How does a small protein grip a helical surface that is acidic in one place and offers little more than small side chains in another? That is the problem posed by this site on a DUF4363 domain-containing protein from Bacillales, where glutamates and aspartates lie beside a stretch of threonine, alanine and glycine.

The target sequence: MQTKKYIVPIVLAASLTLSACGTKDNGSGKAKESTIAEGSKEMKQTLTDLKSQLKANDADKVKESGEQLEKSWETFEDGVKEKDADLYEKVETPLHTIEAGAKSKPLDAKTLTNAADELNNVLSKVEKLK

The starting minibinder, 79 residues long: SRMEFLRIVEEYKEIAKNSKEPKKNFGELVFHMMVFASENPDKAGKIEAIIKEAQKGMPKDPLLALQKFVASFEEVVRQ

This is the structural model for those sequences.
Amino acid sequence: MQTKKYIVPIVLAASLTLSACGTKDNGSGKAKESTIAEGSKEMKQTLTDLKSQLKANDADKVKESGEQLEKSWETFEDGVKEKDADLYEKVETPLHTIEAGAKSKPLDAKTLTNAADELNNVLSKVEKLK
Amino acid sequence: SRMEFLRIVEEYKEIAKNSKEPKKNFGELVFHMMVFASENPDKAGKIEAIIKEAQKGMPKDPLLALQKFVASFEEVVRQ
Repeated sequence: MQTKKYIVPIVLAASLTLSACGTKDNGSGKAKESTIAEGSKEMKQTLTDLKSQLKANDADKVKESGEQLEKSWETFEDGVKEKDADLYEKVETPLHTIEAGAKSKPLDAKTLTNAADELNNVLSKVEKLK
Repeated sequence: SRMEFLRIVEEYKEIAKNSKEPKKNFGELVFHMMVFASENPDKAGKIEAIIKEAQKGMPKDPLLALQKFVASFEEVVRQ
């Protein structure tokens, strides 16, 4: 909870941009549209990792993956809401379900996998915005 | 157990009074309801209906939708 309210990402995206500042290839150049596509792809990879970690019963990694999904979403969620509020809402429910389930003890792998599949399907639509 | 779900219900009843993040709280509670449904298959259909109804109200009035959602879940847990 508290990490969301004070997170001002300190240009970490710029360190990842491979120096393409001001062009559409840097993380700061093409604002939210580049962030939407990159953020969606990042989240889908995290969901792939999450499902593997559930199969391995790796609770620490599952918890980390749930936290990473939320962190990734925070970097581009406003852009999604501006472009497609309905699609934005369809991300929020499975995302928060996964975050809560990823911290649960014991883990419910079937429930989490189902929520992860739902979120992955929605993110495939989100990444195509524009 | 039923006691765990009743504790969750009471927690979310308190949260729902004036939640600043009702959509987040909704998704969190959906996890617990999906677990409840897996443990209580005879009630799974009712749980699904409750989730769908709350999703319809969530965009218009998230806090009210959350409050009704929690109340509906409590009713099922206490059956």

All structures and outcomes here are computed, not measured.

At the start, the binder engages mainly through helix 2. Its K23 forms a salt bridge with target E89, and the backbone of its G27 hydrogen-bonds to target T97. Binder K24, F26, E28 and M34 rest against target H96, T93, A100 and T111, respectively, while binder F31 spans target T97, G101, S104, D108 and T111. Each step changes the reference, meaning the best binder so far, and is judged against it.

## Step 1: positions 24 and 35

There is reason to expect that K to Y at position 24, with V to Y at position 35, makes binding weaker. In the reference, K24 lies against target H96, and V35 only grazes target D108 and T111. The variant cannot be placed reliably on the target. The rings may be hard to accommodate, but neither can be blamed alone.

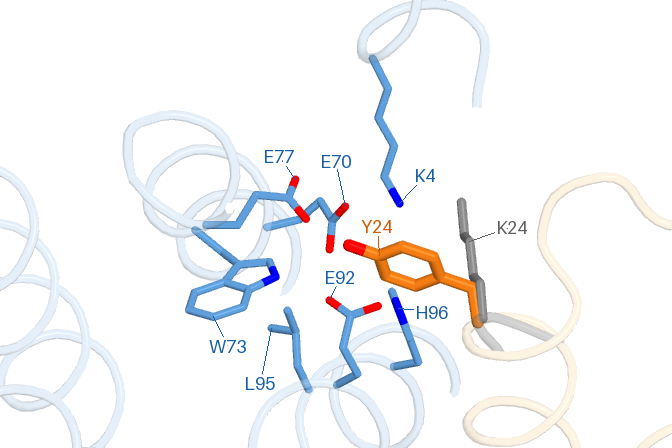
K to Y at position 24, overlaid on the reference pose near target E92, L95 and H96, with the old side chain gray, the new one orange and target residues blue. In every panel, a dashed line is a polar contact in that particular model; a bond that most other predictions lack is treated as absent in the text.

## Step 2: position 27

The G to N change at position 27 is predicted to hurt binding badly. Glycine, having no side chain, lets the binder backbone approach target T97. Asparagine may obstruct that approach, though the variant yields no dependable pose to confirm it.

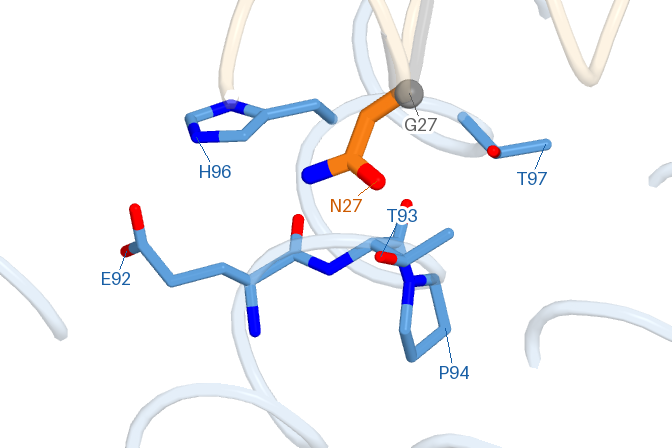
G to N at position 27, overlaid on the reference pose near target T93, H96 and T97.

## Step 3: positions 27 and 28

If you change G to H at position 27 and E to L at position 28, predicted binding goes down sharply. A ring now replaces the glycine beside target T97, and the side chain over target A100 loses its charge. Either could matter, and how this variant docks is uncertain.

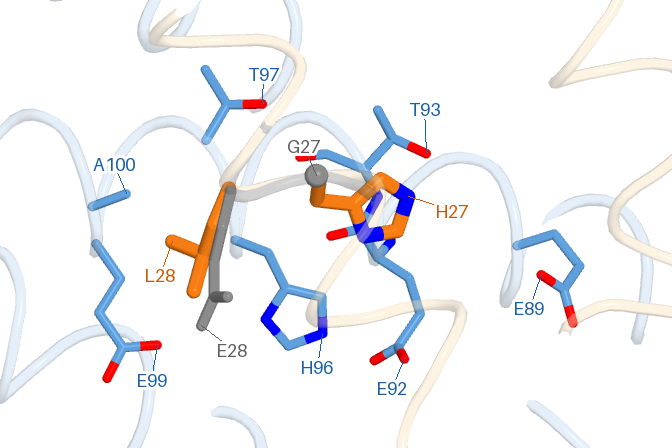
G to H at position 27 and E to L at position 28, overlaid on the reference pose near target H96, T97 and A100.

## Step 4: positions 27 and 31

With G to Y at position 27 and F to Y at position 31, predicted binding is likely to be comparable. The binder sits differently: Y27 leans on target T93 and H96, replacing the backbone bond to T97. Y31 keeps most of the old ring's contacts, reaches target L112 and hydrogen-bonds to the backbone of target D108. Bulk at position 27 can apparently fit, at least in another pose and alongside Y31. The starting design remains the reference.

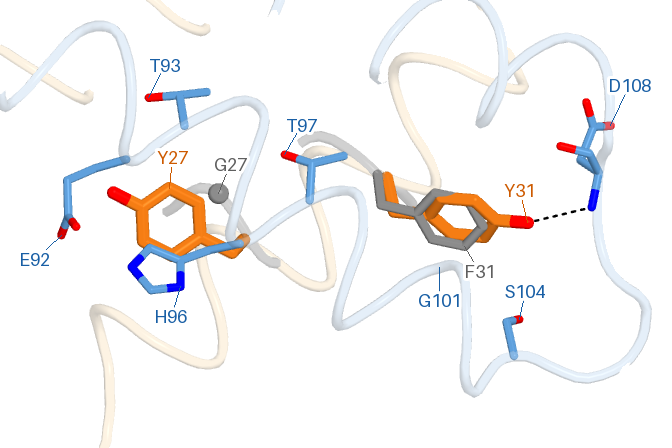
G to Y at position 27 and F to Y at position 31, with target T93, H96, T97 and D108.

## Step 5: positions 24 and 28

The changes are K to L at position 24 and E to D at position 28, and the computed outcome is a steep decline in binding. The original long, flexible side chains reach target H96 and A100. Shorter ones may fit less well, but there is no trustworthy complex to inspect.

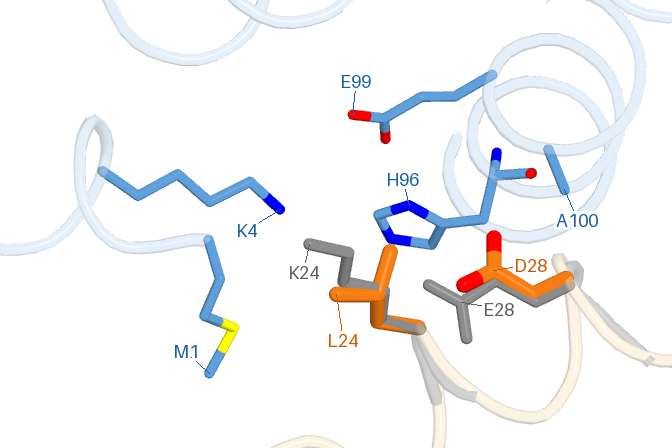
K to L at position 24 and E to D at position 28, overlaid on the reference pose near target H96, E99 and A100.

## Step 6: position 23

When K to R at position 23 is introduced, the modelled complex is tighter. The binder shifts, and arginine keeps the salt bridge to target E89 despite approaching the positive charge of target K81. Its broad, flat guanidinium group may pair with the carboxylate better than lysine's amine does. R23 is carried forward.

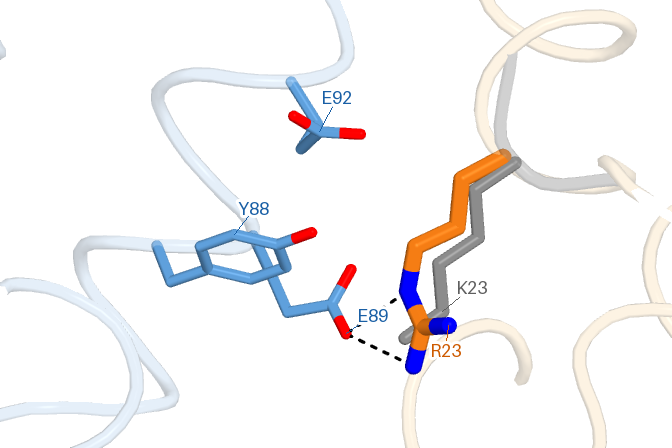
K to R at position 23, with target Y88, E89 and E92.

## Step 7: position 55

Expect Q to Y at position 55, in helix 3, to make binding weaker. Glutamine only brushes target T93, whereas tyrosine presses against it and the binder moves. The extra contact may come at the cost of a poorer overall fit.

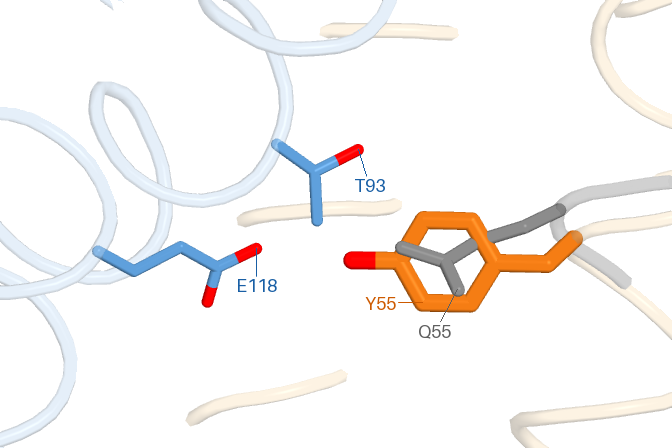
Q to Y at position 55, with target T93 and E118.

## Step 8: positions 24 and 31

Changing K to A at position 24 and F to L at position 31 greatly hurts predicted binding. A24 still touches target H96. L31 retains target T97, A100 and G101 but loses S104, D108 and T111. In the shifted pose, binder M34 gains target N114 and A115, and binder Q55 hydrogen-bonds to target T93, yet these do not compensate. Losing the ring's reach is a plausible cause, though that change is not tested alone.

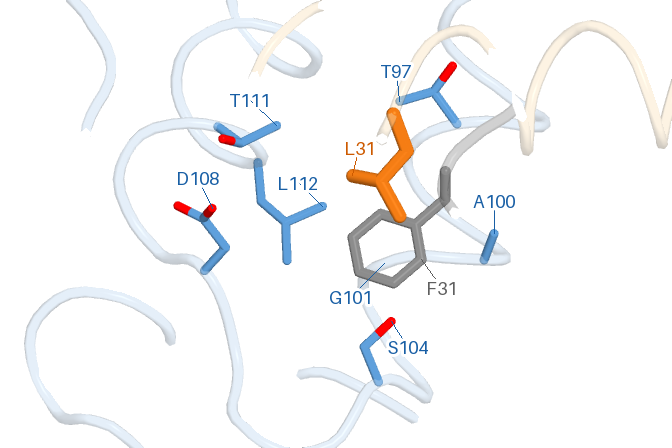
F to L at position 31, with target T97, A100, G101, S104, D108 and T111.

## Step 9: positions 23 and 58

If you change R to N at position 23 and M to N at position 58, computed binding drops a long way. N23 loses the salt bridge and merely skims target E89, E92 and H96. In helix 3, N58 trades methionine's faint contact with target E89 for a hydrogen bond to target D86. That new bond seems a poor substitute for the charge pair, although both changes may contribute.

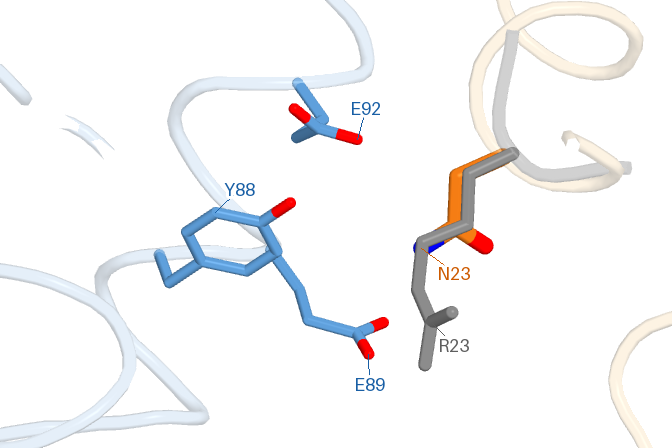
R to N at position 23, with target Y88, E89 and E92.

## Step 10: positions 59 and 65

With P to A at position 59 and A to N at position 65, binding is expected to be far better. A59, in helix 3, touches target E89 as proline does, while position 65, in helix 4, has no lasting target contact before or after. The binder shifts, and its Q55 now hydrogen-bonds to target T93 and the backbone of target E89. Removing a rigid proline may let helix 3 settle, but the credit belongs to the pair, and both changes join the reference.

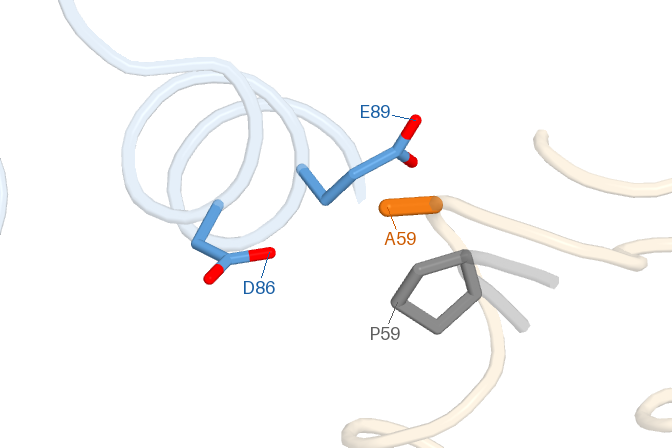
P to A at position 59, with target D86 and E89.

## Step 11: position 38

The change is S to Q at position 38, in helix 2, and the predicted outcome is essentially unchanged binding. Serine hardly reaches target D108, while the longer glutamine hydrogen-bonds to target D108 and T111 and touches K110. Such bonds may only repay the cost of displacing water and ordering a flexible side chain. S38 stays.

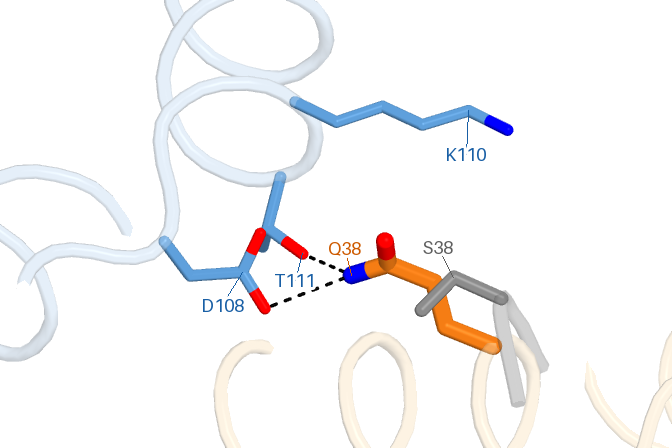
S to Q at position 38, with target D108, K110 and T111.

## Step 12: position 28

When E to D at position 28 is introduced alone, the modelled complex is much weaker. Aspartate keeps the charge and the contact with target A100, but binder Q55 loses its hydrogen bonds to target E89 and T93. Aspartate is shorter and less comfortable in a helix, so it may subtly disturb how the binder sits.

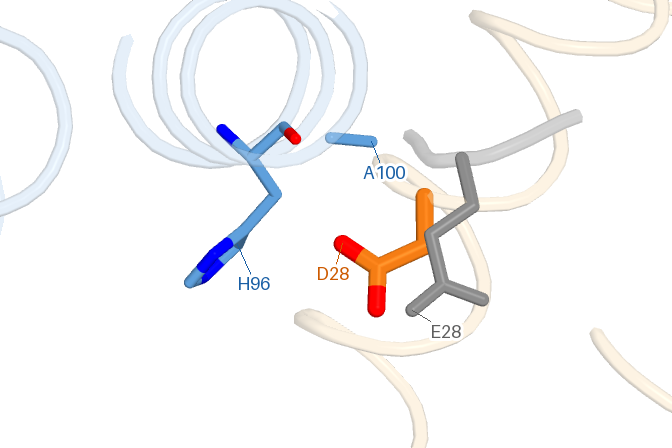
E to D at position 28, with target H96 and A100.

## Step 13: position 59

There is reason to expect that A to L at position 59 weakens binding. Leucine still touches target E89 and adds target A85, but binder Q55 loses its bond to the E89 backbone. The larger side chain may prop helix 3 away from the target.

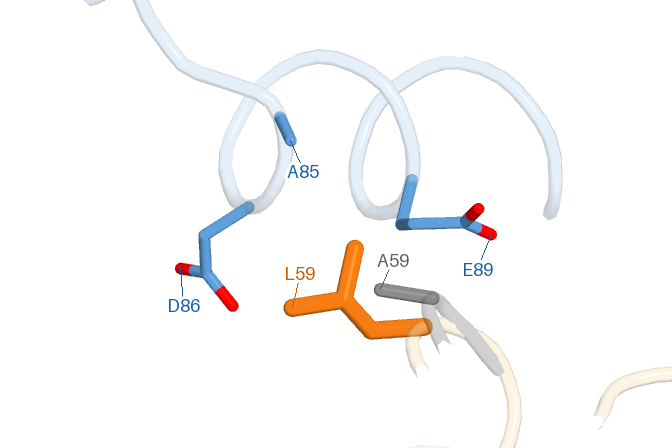
A to L at position 59, with target A85, D86 and E89.

## Step 14: position 69

The F to L change at position 69 is predicted to help binding greatly. Neither side chain at this helix 4 position keeps contact with the target, although binder R23 newly reaches target E92. The contacts do little to explain so large a gain, which may reflect packing within the binder. L69 is carried forward.

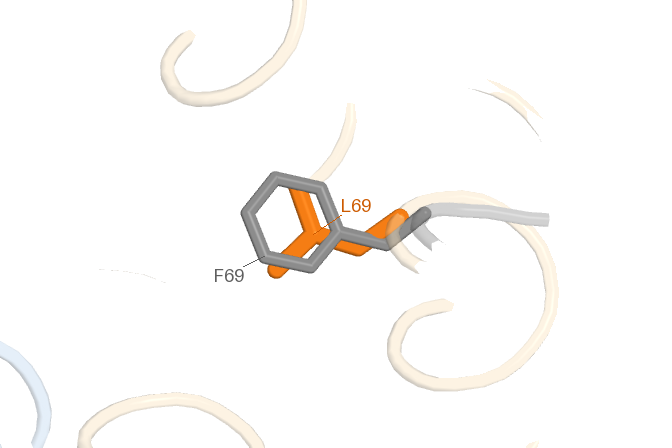
F to L at position 69, with no target residue near enough to draw.

## Step 15: position 34

If you change M to R at position 34, predicted binding stays about where it is. Methionine's contact with target T111 gives way to a salt bridge with target E118. The exchange appears roughly even, and the reference keeps M34.

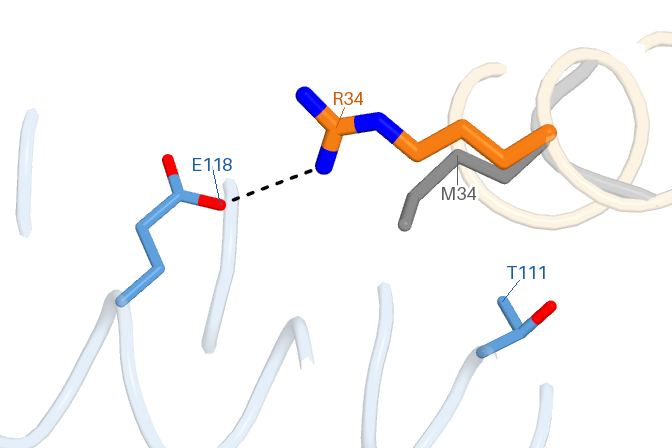
M to R at position 34, with the old binder overlaid on the new pose beside target T111 and E118.

## Step 16: position 55

With Q to E at position 55, binding is expected to be poorer. Glutamine hydrogen-bonds to target T93 and the E89 backbone, while glutamate scarcely meets T93. The shapes are similar, but a carboxylate cannot donate a hydrogen bond as an amide can, and its charge probably suits this acidic region poorly.

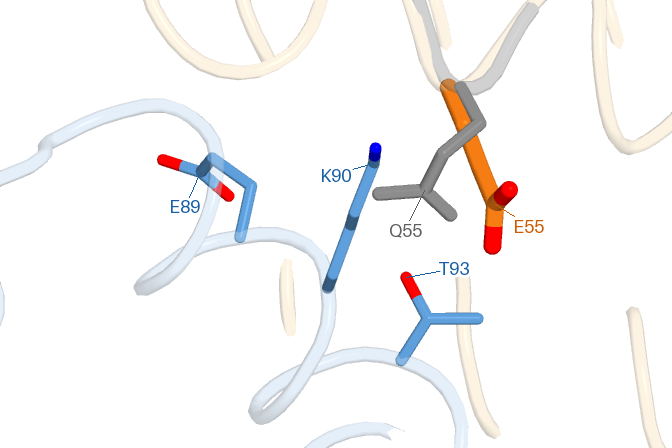
Q to E at position 55, with target E89, K90 and T93.

## What this target wants

The best design is the one from step 14, predicted to bind far better than the start. It carries K to R at position 23, P to A at position 59, A to N at position 65 and F to L at position 69.

Its sequence: SRMEFLRIVEEYKEIAKNSKEPRKNFGELVFHMMVFASENPDKAGKIEAIIKEAQKGMAKDPLLNLQKLVASFEEVVRQ

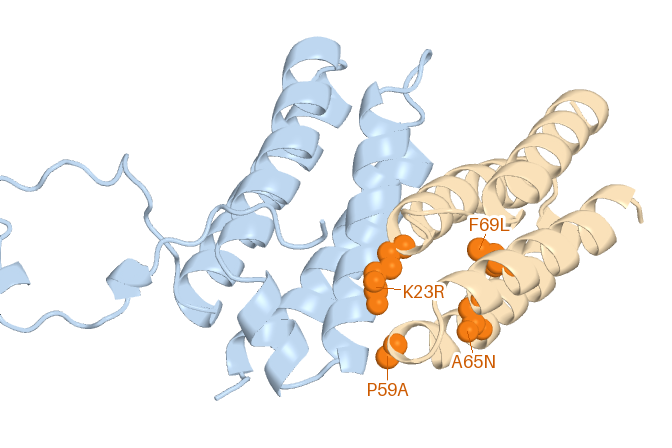
The whole final complex, with the target pale blue, the binder pale orange and side chains that differ from the start as orange spheres.

The predictions favor a binder whose helix 2 pairs arginine at position 23 with target E89 and lays an aromatic ring at position 31 across target T97, A100, G101, S104 and T111. Between them, binder G27 allows a close backbone approach to target T97, and position 28 prefers glutamate to aspartate. Binder K24 and F26 cover target H96 and T93, though neither is tested alone. Positions 34 and 38 tolerate new polar contacts without clear benefit.

On helix 3, the predictions favor a neutral amide at position 55, bonding to target T93 and the E89 backbone, with a small alanine at position 59. Away from the interface they favor L69, while N65 is supported only together with A59.

They argue against an acid or a large ring at position 55, leucine at position 59 and asparagine at position 27. Variants that give up the charge at position 23 or the ring at position 31 also fare poorly, though each carries a second change.